The target is a SAM-dependent methyltransferase from Pseudomonas.

Target sequence: MTPVILSRKLTTSLPKIEAEKLCSEFSLWKDDGIGPGDFFGKDTAFARPPEVVRMGIRKVHLETPDVQDLWNAMLEAGKNNPLKFTSDKILVYGSLADLEHAPYLLLTILEPGHDQMEDPYVVRSLGVFYESERQQIGKFFPAGHWMTYGFPGTTD

Starting minibinder: MARKSYTVQIFFFRNEEGNPVAQIFVVSRVVRADGSVSDSPVSHEEFAEILRRDPDLARRIADAARELIGDEEFERLVEHARRVGDGPLALLAR

Here is the predicted structure of the unmutated complex.
Amino acid sequence: MTPVILSRKLTTSLPKIEAEKLCSEFSLWKDDGIGPGDFFGKDTAFARPPEVVRMGIRKVHLETPDVQDLWNAMLEAGKNNPLKFTSDKILVYGSLADLEHAPYLLLTILEPGHDQMEDPYVVRSLGVFYESERQQIGKFFPAGHWMTYGFPGTTD
Amino acid sequence: MARKSYTVQIFFFRNEEGNPVAQIFVVSRVVRADGSVSDSPVSHEEFAEILRRDPDLARRIADAARELIGDEEFERLVEHARRVGDGPLALLAR
């Protein structure tokens, strides 16, 4: 199961139930390599500025109620182009591939996403925020530990 | 007959106050007789109920955690979880 860490901002800004669902859905999405559909749509790297590009953070569009019918219709029509599954709610995240178990850091959610992504100040601030959170995790990660535990359920 | 299984992932770390804490998430998998598979998120409330109904499971998870992070860190984690009302973590220290 792909390890996922929430930023401090997401930990404090999301209701606990939504944060739990986001982490579990994201981990499943990365484990399966699932294309566009149920919860995650268009997934791209940042193209500018160079300092943010070097960090390798990504943005993925999240399914919202206002796009749910459209996304479902595209899936039913057999459309599989991930770039068509867009929304205005965008999760910014990065891979901490240099850390043990290569966890993903879920950084923040942008809403309205398109307007914020076009603002150079916002994009540079995301880079500063990502590096700050990455260093915070690195401070604790040598002492931090991951556990994965599997168990059977009852049959229905 | 459907088969159901769970996977728990726990990230143990220290917060800015120096307290041991954890991030937990849980996924269930249902494999049906026809081979179809459904994966679903499991809430902390549901996970806490599973632990309440199965003390041996809670003990096994706690033993794995103690082996990984050590007894002292685990006991501090549970003490903090009890103070802040983190249901699943508090149940591991029975």

All structures here, and the effects of every mutation, are computational predictions rather than measurements.

What does L57M + R60Y do to the starting binder?

Prediction: The modelled interaction gets much weaker. In the binder's second helix, L57 rested against target F151 and R60 hydrogen-bonded to target Y149. The mutant cannot be placed reliably, so its contacts are unknown, though reshaping the cover over these aromatic rings may be costly.

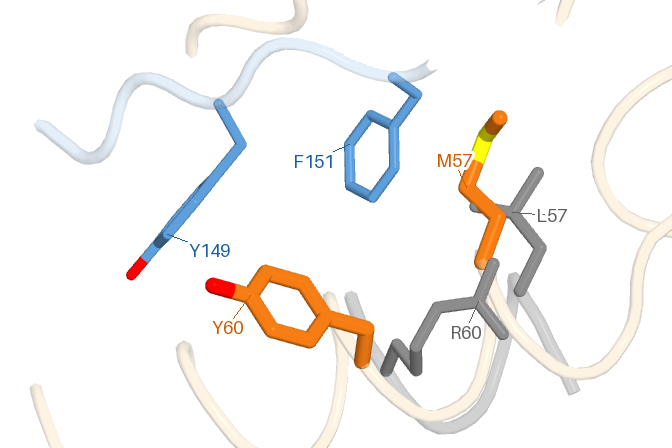
R60Y and L57M beside target Y149 and F151, with old side chains gray, new ones orange and target residues blue. Throughout, dashed lines are the polar contacts of just the one model drawn; the text goes by what most predictions agree on, which may be fewer bonds.

How does Q9R + P41S + H44F fare?

Prediction: It is expected to be a weaker binder, with no dependable pose. Binder Q9, in the first strand, hydrogen-bonded to target M1's backbone and touched P3 and W146. Binder P41 met target E25, while H44 hydrogen-bonded to target E20, a side-chain bond that phenylalanine cannot make.

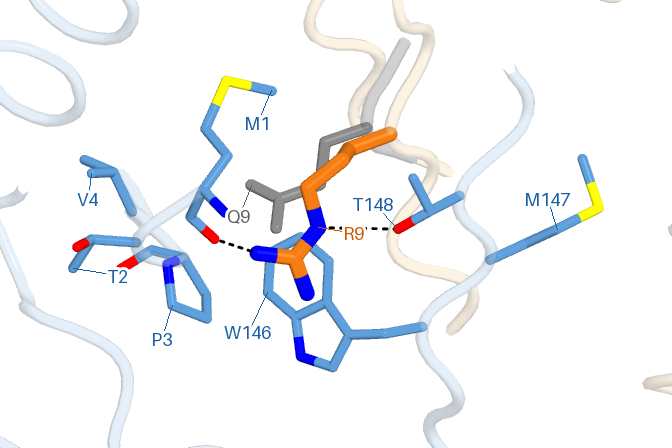
Q9R among target M1, P3, V4 and W146.

What about Y6E + I10V?

Prediction: Binding is predicted to be weaker. Both positions lie in the binder's first strand, which pairs with the target's backbone. Binder Y6 lay against target F151 and G153, and I10 against target M147. The new arrangement is uncertain, but both replacements offer less hydrophobic surface.

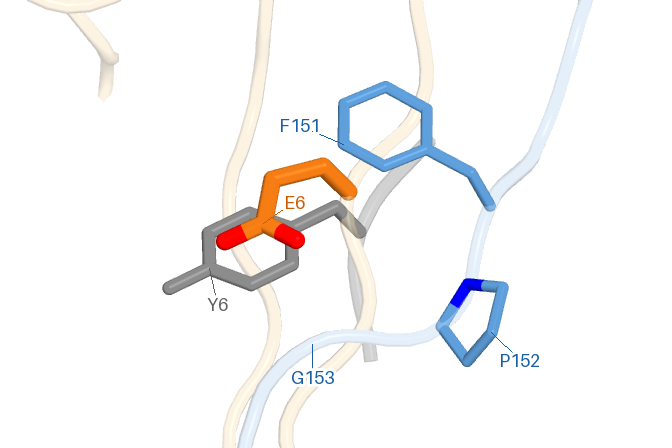
Y6E next to target F151, P152 and G153.

What happens with F11K + F47W + L57K?

Prediction: This set is predicted to destabilize the complex. Binder F11 nestled among target I5, F141 and W146, while the binder's helical F47 and L57 both touched target F151. No trustworthy pose emerges; placing two charged lysines at oily sites is a plausible cause.

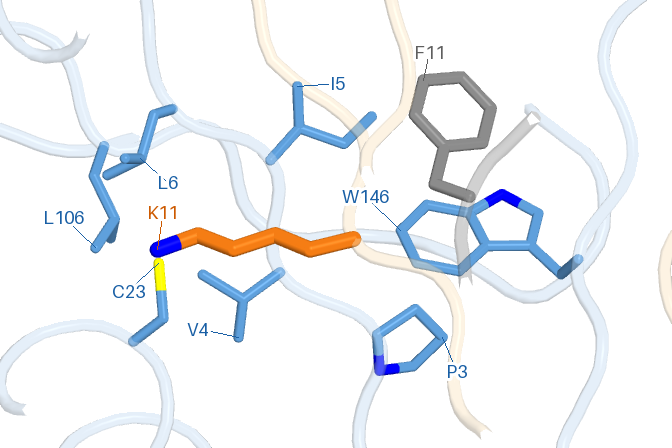
F11K near target I5, L6 and W146, with the mutant laid onto the earlier design's pose.

How does the binder respond to F13Y + V26A?

Prediction: The modelled interaction gets stronger, and this mutant becomes the current lead. In the first strand, binder F13 only grazed target F140, whereas Y13 packs against target F141. In the second, A26 loses the hydrogen bond V26 made with target S24. Elsewhere, binder P41, A64 and D86 gain contact with target L28, M147 and K16, respectively, while binder L68 leaves target H145. Better aromatic packing may help, but neither mutation is tested alone.

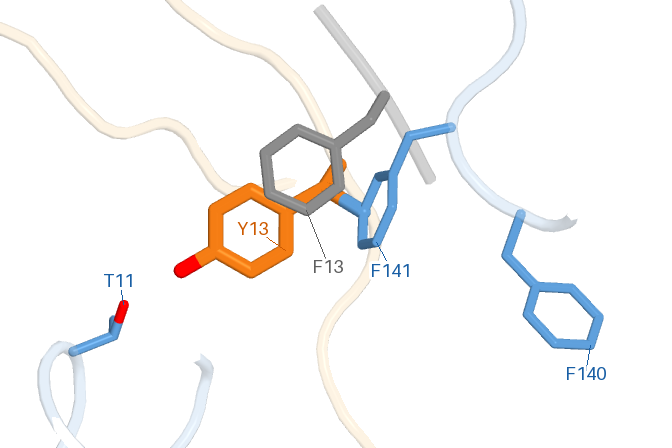
F13Y with target T11, F140 and F141.

What follows from Q23R + A26Y + D39G?

Prediction: Predicted binding is far weaker than the current lead's, and the pose is unresolved. In the second strand, binder Q23 hydrogen-bonded to target T11 and the backbone of L6, and A26 skimmed target S24. Binder D39 touched target L28, close to the like-charged D32. Bulkier residues may crowd the interface, and glycine may loosen the third strand.

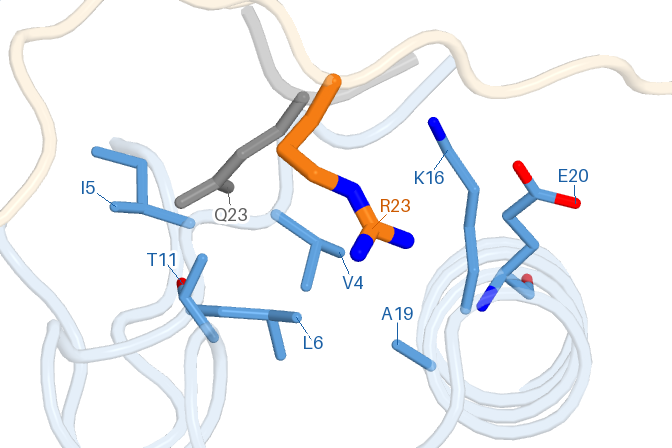
Q23R near target I5, L6 and T11.

What is the effect of M1S + A2S + L68V?

Prediction: These mutations are predicted to boost binding, and they join the current lead. In the second helix, binder L68 touched target W146 and M147; the smaller V68 meets H145 and M147. The binder's first two residues make at most fleeting contacts before and after, and its Q23 loses the bond to target T11. Valine may fit better, though its contribution is not isolated.

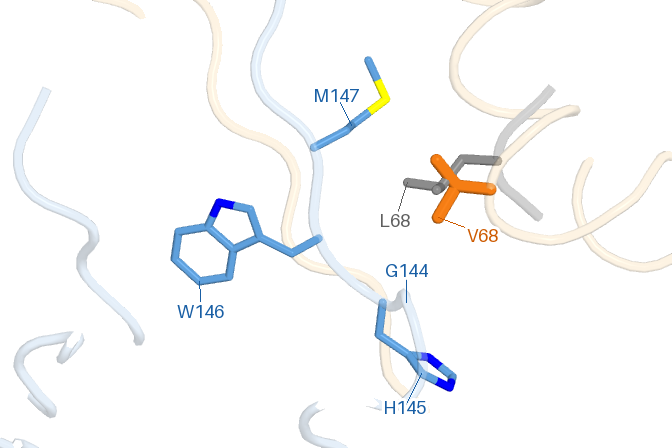
L68V beside target H145, W146 and M147.

Where does V8D + V42T + P88E leave the design?

Prediction: It is expected to be a much weaker binder, and the model cannot settle its position. Binder V8 paired with target Y149 through the backbone, V42 had no steady contact, and P88 brushed target E20. Aspartate is a poor strand former and would bring charge to a hydrophobic face, while E88 could repel target E20.

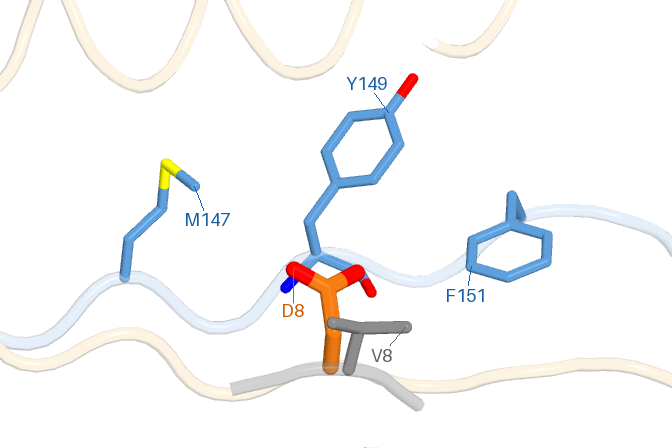
V8D facing target M147, Y149 and F151.

And S5T + I24M + E79A?

Prediction: The trio is predicted to stabilize the complex and is carried into the current lead. The contacts do not explain why. Binder position 5 still grazes target F151, P152 and G153, position 24 still grazes target E20, and position 79 makes no lasting contact. Threonine suits strands and alanine suits helices, so the binder's own fold might benefit.

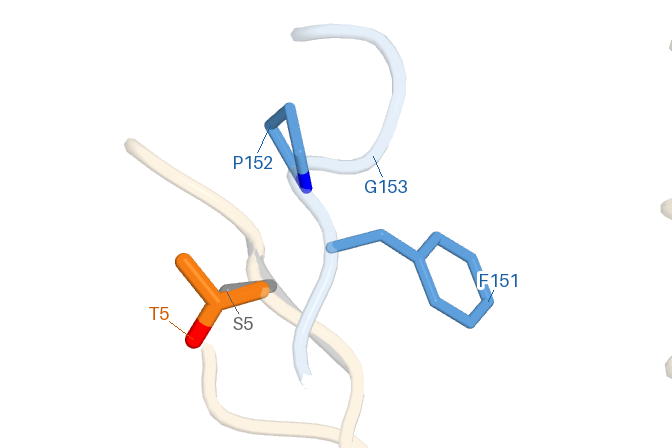
S5T alongside target F151, P152 and G153.

What comes of F11L + V27I + V30T?

Prediction: The modelled interaction gets far weaker, although the contacts change little. Binder L11 still meets target I5, F141 and W146. In the second strand, I27 keeps target M1 and L28 but loses S24, and position 30 stays out of steady contact. Leucine may fill the aromatic site less well than phenylalanine, but any of the three could be responsible.

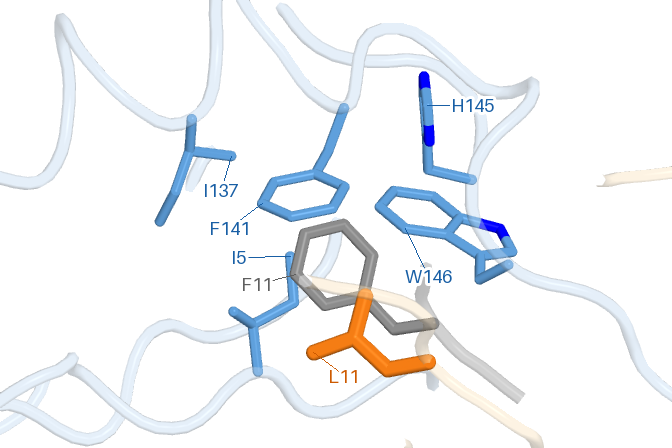
F11L among target I5, I137, F141 and W146.

How does F12L + R14E + V68I compare with the current lead?

Prediction: It is predicted to diminish binding. Binder F12 formed a backbone hydrogen bond with target H145 and packed against H145 and M147; L12 merely brushes target F140. Binder E14 touches F140 as R14 did, while I68 keeps target H145 but loses M147. Binder Y6, F47 and A64 also shed contacts, suggesting a wider shift along the paired strand.

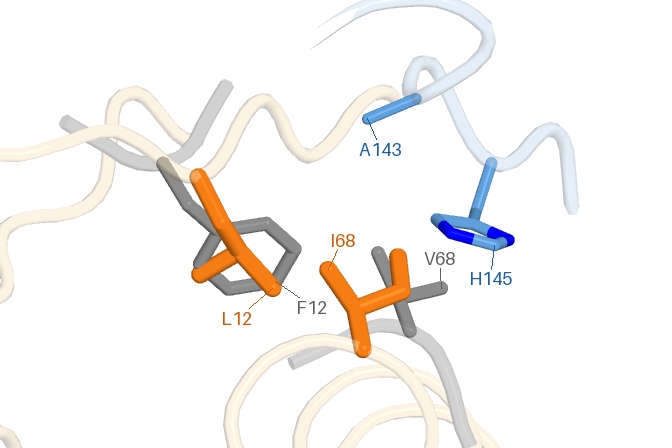
V68I and F12L near target A143 and H145, with the old binder laid onto the new pose.

What does Y6H + R60I + I69K bring?

Prediction: Predicted binding is much weaker. Binder H6 keeps the backbone bond to target F151 but loses tyrosine's packing on F151 and G153. Binder I60 now touches F151, where R60 had grazed target Y149, and position 69 has no steady contact either way. Although binder V8 also gains F151, binder F12 loses its bond and packing with target H145. The strand pairing may be loosening at both ends.

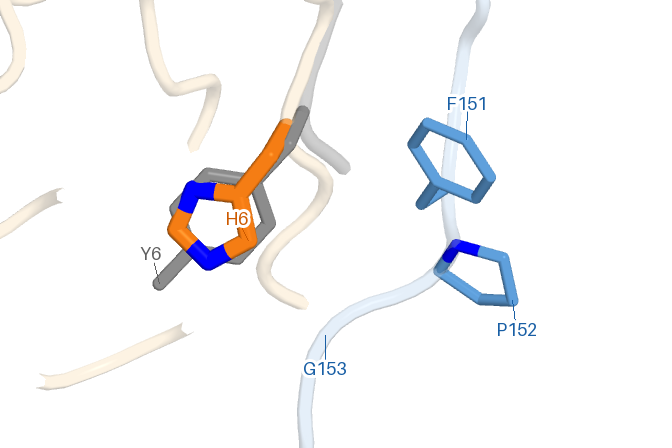
Y6H beside target F151, P152 and G153.

What is the outcome of E16D + R60E?

Prediction: The modelled interaction is essentially unchanged, so the current lead stays. Binder D16, in a loop, forms a salt bridge with target R8, and E60 hydrogen-bonds to target Y149, where the old residues barely reached these partners. Such polar bonds may only repay the cost of displacing water.

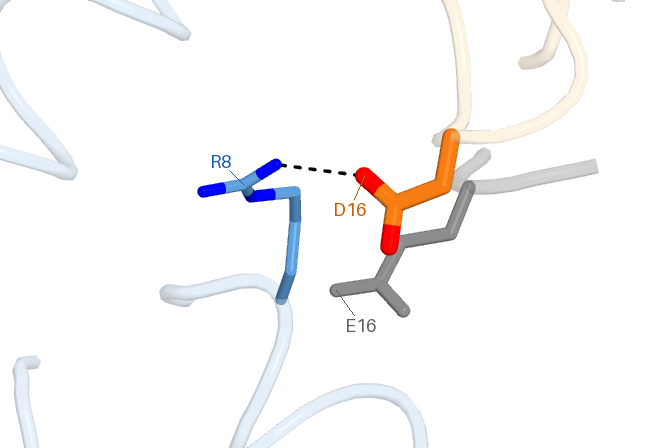
E16D with target R8.

How about M24E + V27Q + V68I?

Prediction: This combination is predicted to destabilize the complex greatly, despite new polar bonds. Binder E24 forms a salt bridge with target K16. Binder Q27 keeps target M1 and L28, trading valine's packing on S24 for hydrogen bonds to S27 and the S24 backbone. Binder I68 moves from target H145 to G144 while retaining M147, and binder F12 and H44 lose packing on target H145 and I17, respectively. The lost packing may outweigh the new bonds.

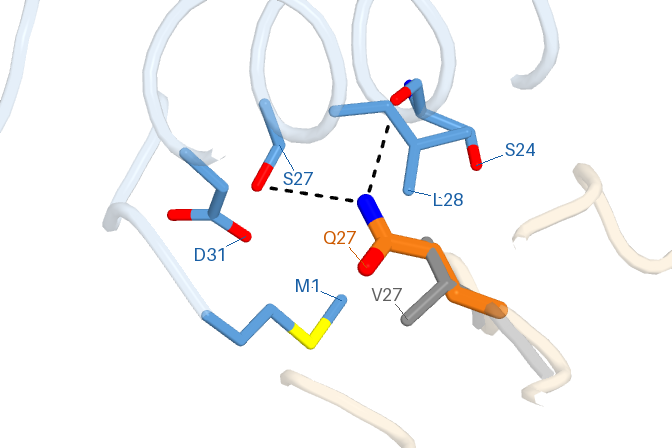
V27Q near target M1, S24, S27 and L28.

What does S2D + Q23M + F25T do?

Prediction: The mutant is expected to be a far weaker binder, with no reliable placement. Binder F25 spanned target M1, V4, C23, S24 and S27, a surface threonine is probably too small to cover. Methionine cannot reproduce binder Q23's hydrogen bond to target L6's backbone, and D2 puts a negative charge where binder S2 brushed target D156.

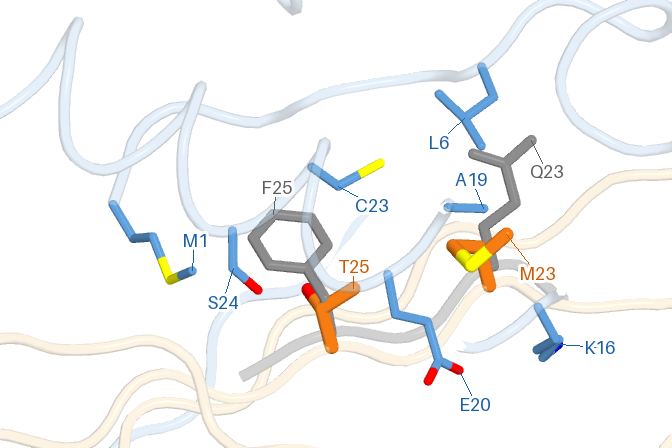
F25T and Q23M with target M1, L6, C23 and S24.

Which design comes out best?

It combines F13Y + V26A, M1S + A2S + L68V and S5T + I24M + E79A. Its predicted binding is far stronger than the starting binder's, and its interface is modelled with confidence.

Final sequence: SSRKTYTVQIFFYRNEEGNPVAQMFAVSRVVRADGSVSDSPVSHEEFAEILRRDPDLARRIADAAREVIGDEEFERLVAHARRVGDGPLALLAR

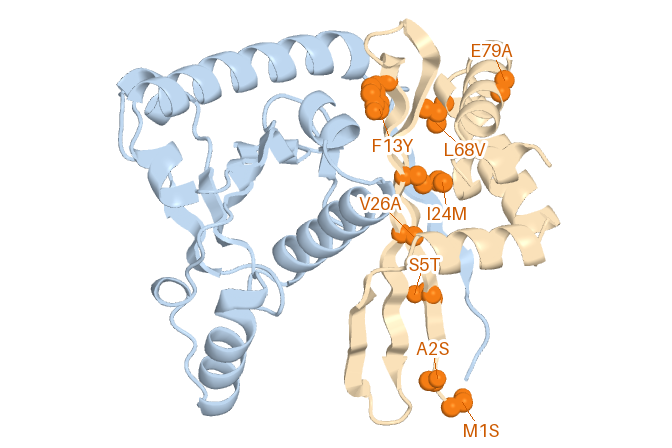
The final complex, with the target pale blue, the binder pale orange and side chains that differ from the start as orange spheres.

What does this target want from a binder?

The predictions favor a strand whose backbone, at binder positions 4, 6, 8, 10 and 12, pairs with target G153, F151, Y149, M147 and H145. They favor aromatic side chains at binder 6, 11 and 12 and branched hydrophobic ones at 8 and 10, with binder F47, I50, L57, I61, A64 and V68 covering the same target strand. Along the target's N-terminus and neighboring helix, the preferred binder has a broad ring at 25, a compact valine at 27, and hydrogen bonders at Q9, Q23 and H44.

Because mutations came in groups, each preference is an inference. The predictions argue against putting charge into the hydrophobic contacts, shrinking the aromatic anchors or trading close packing for extra polar bonds.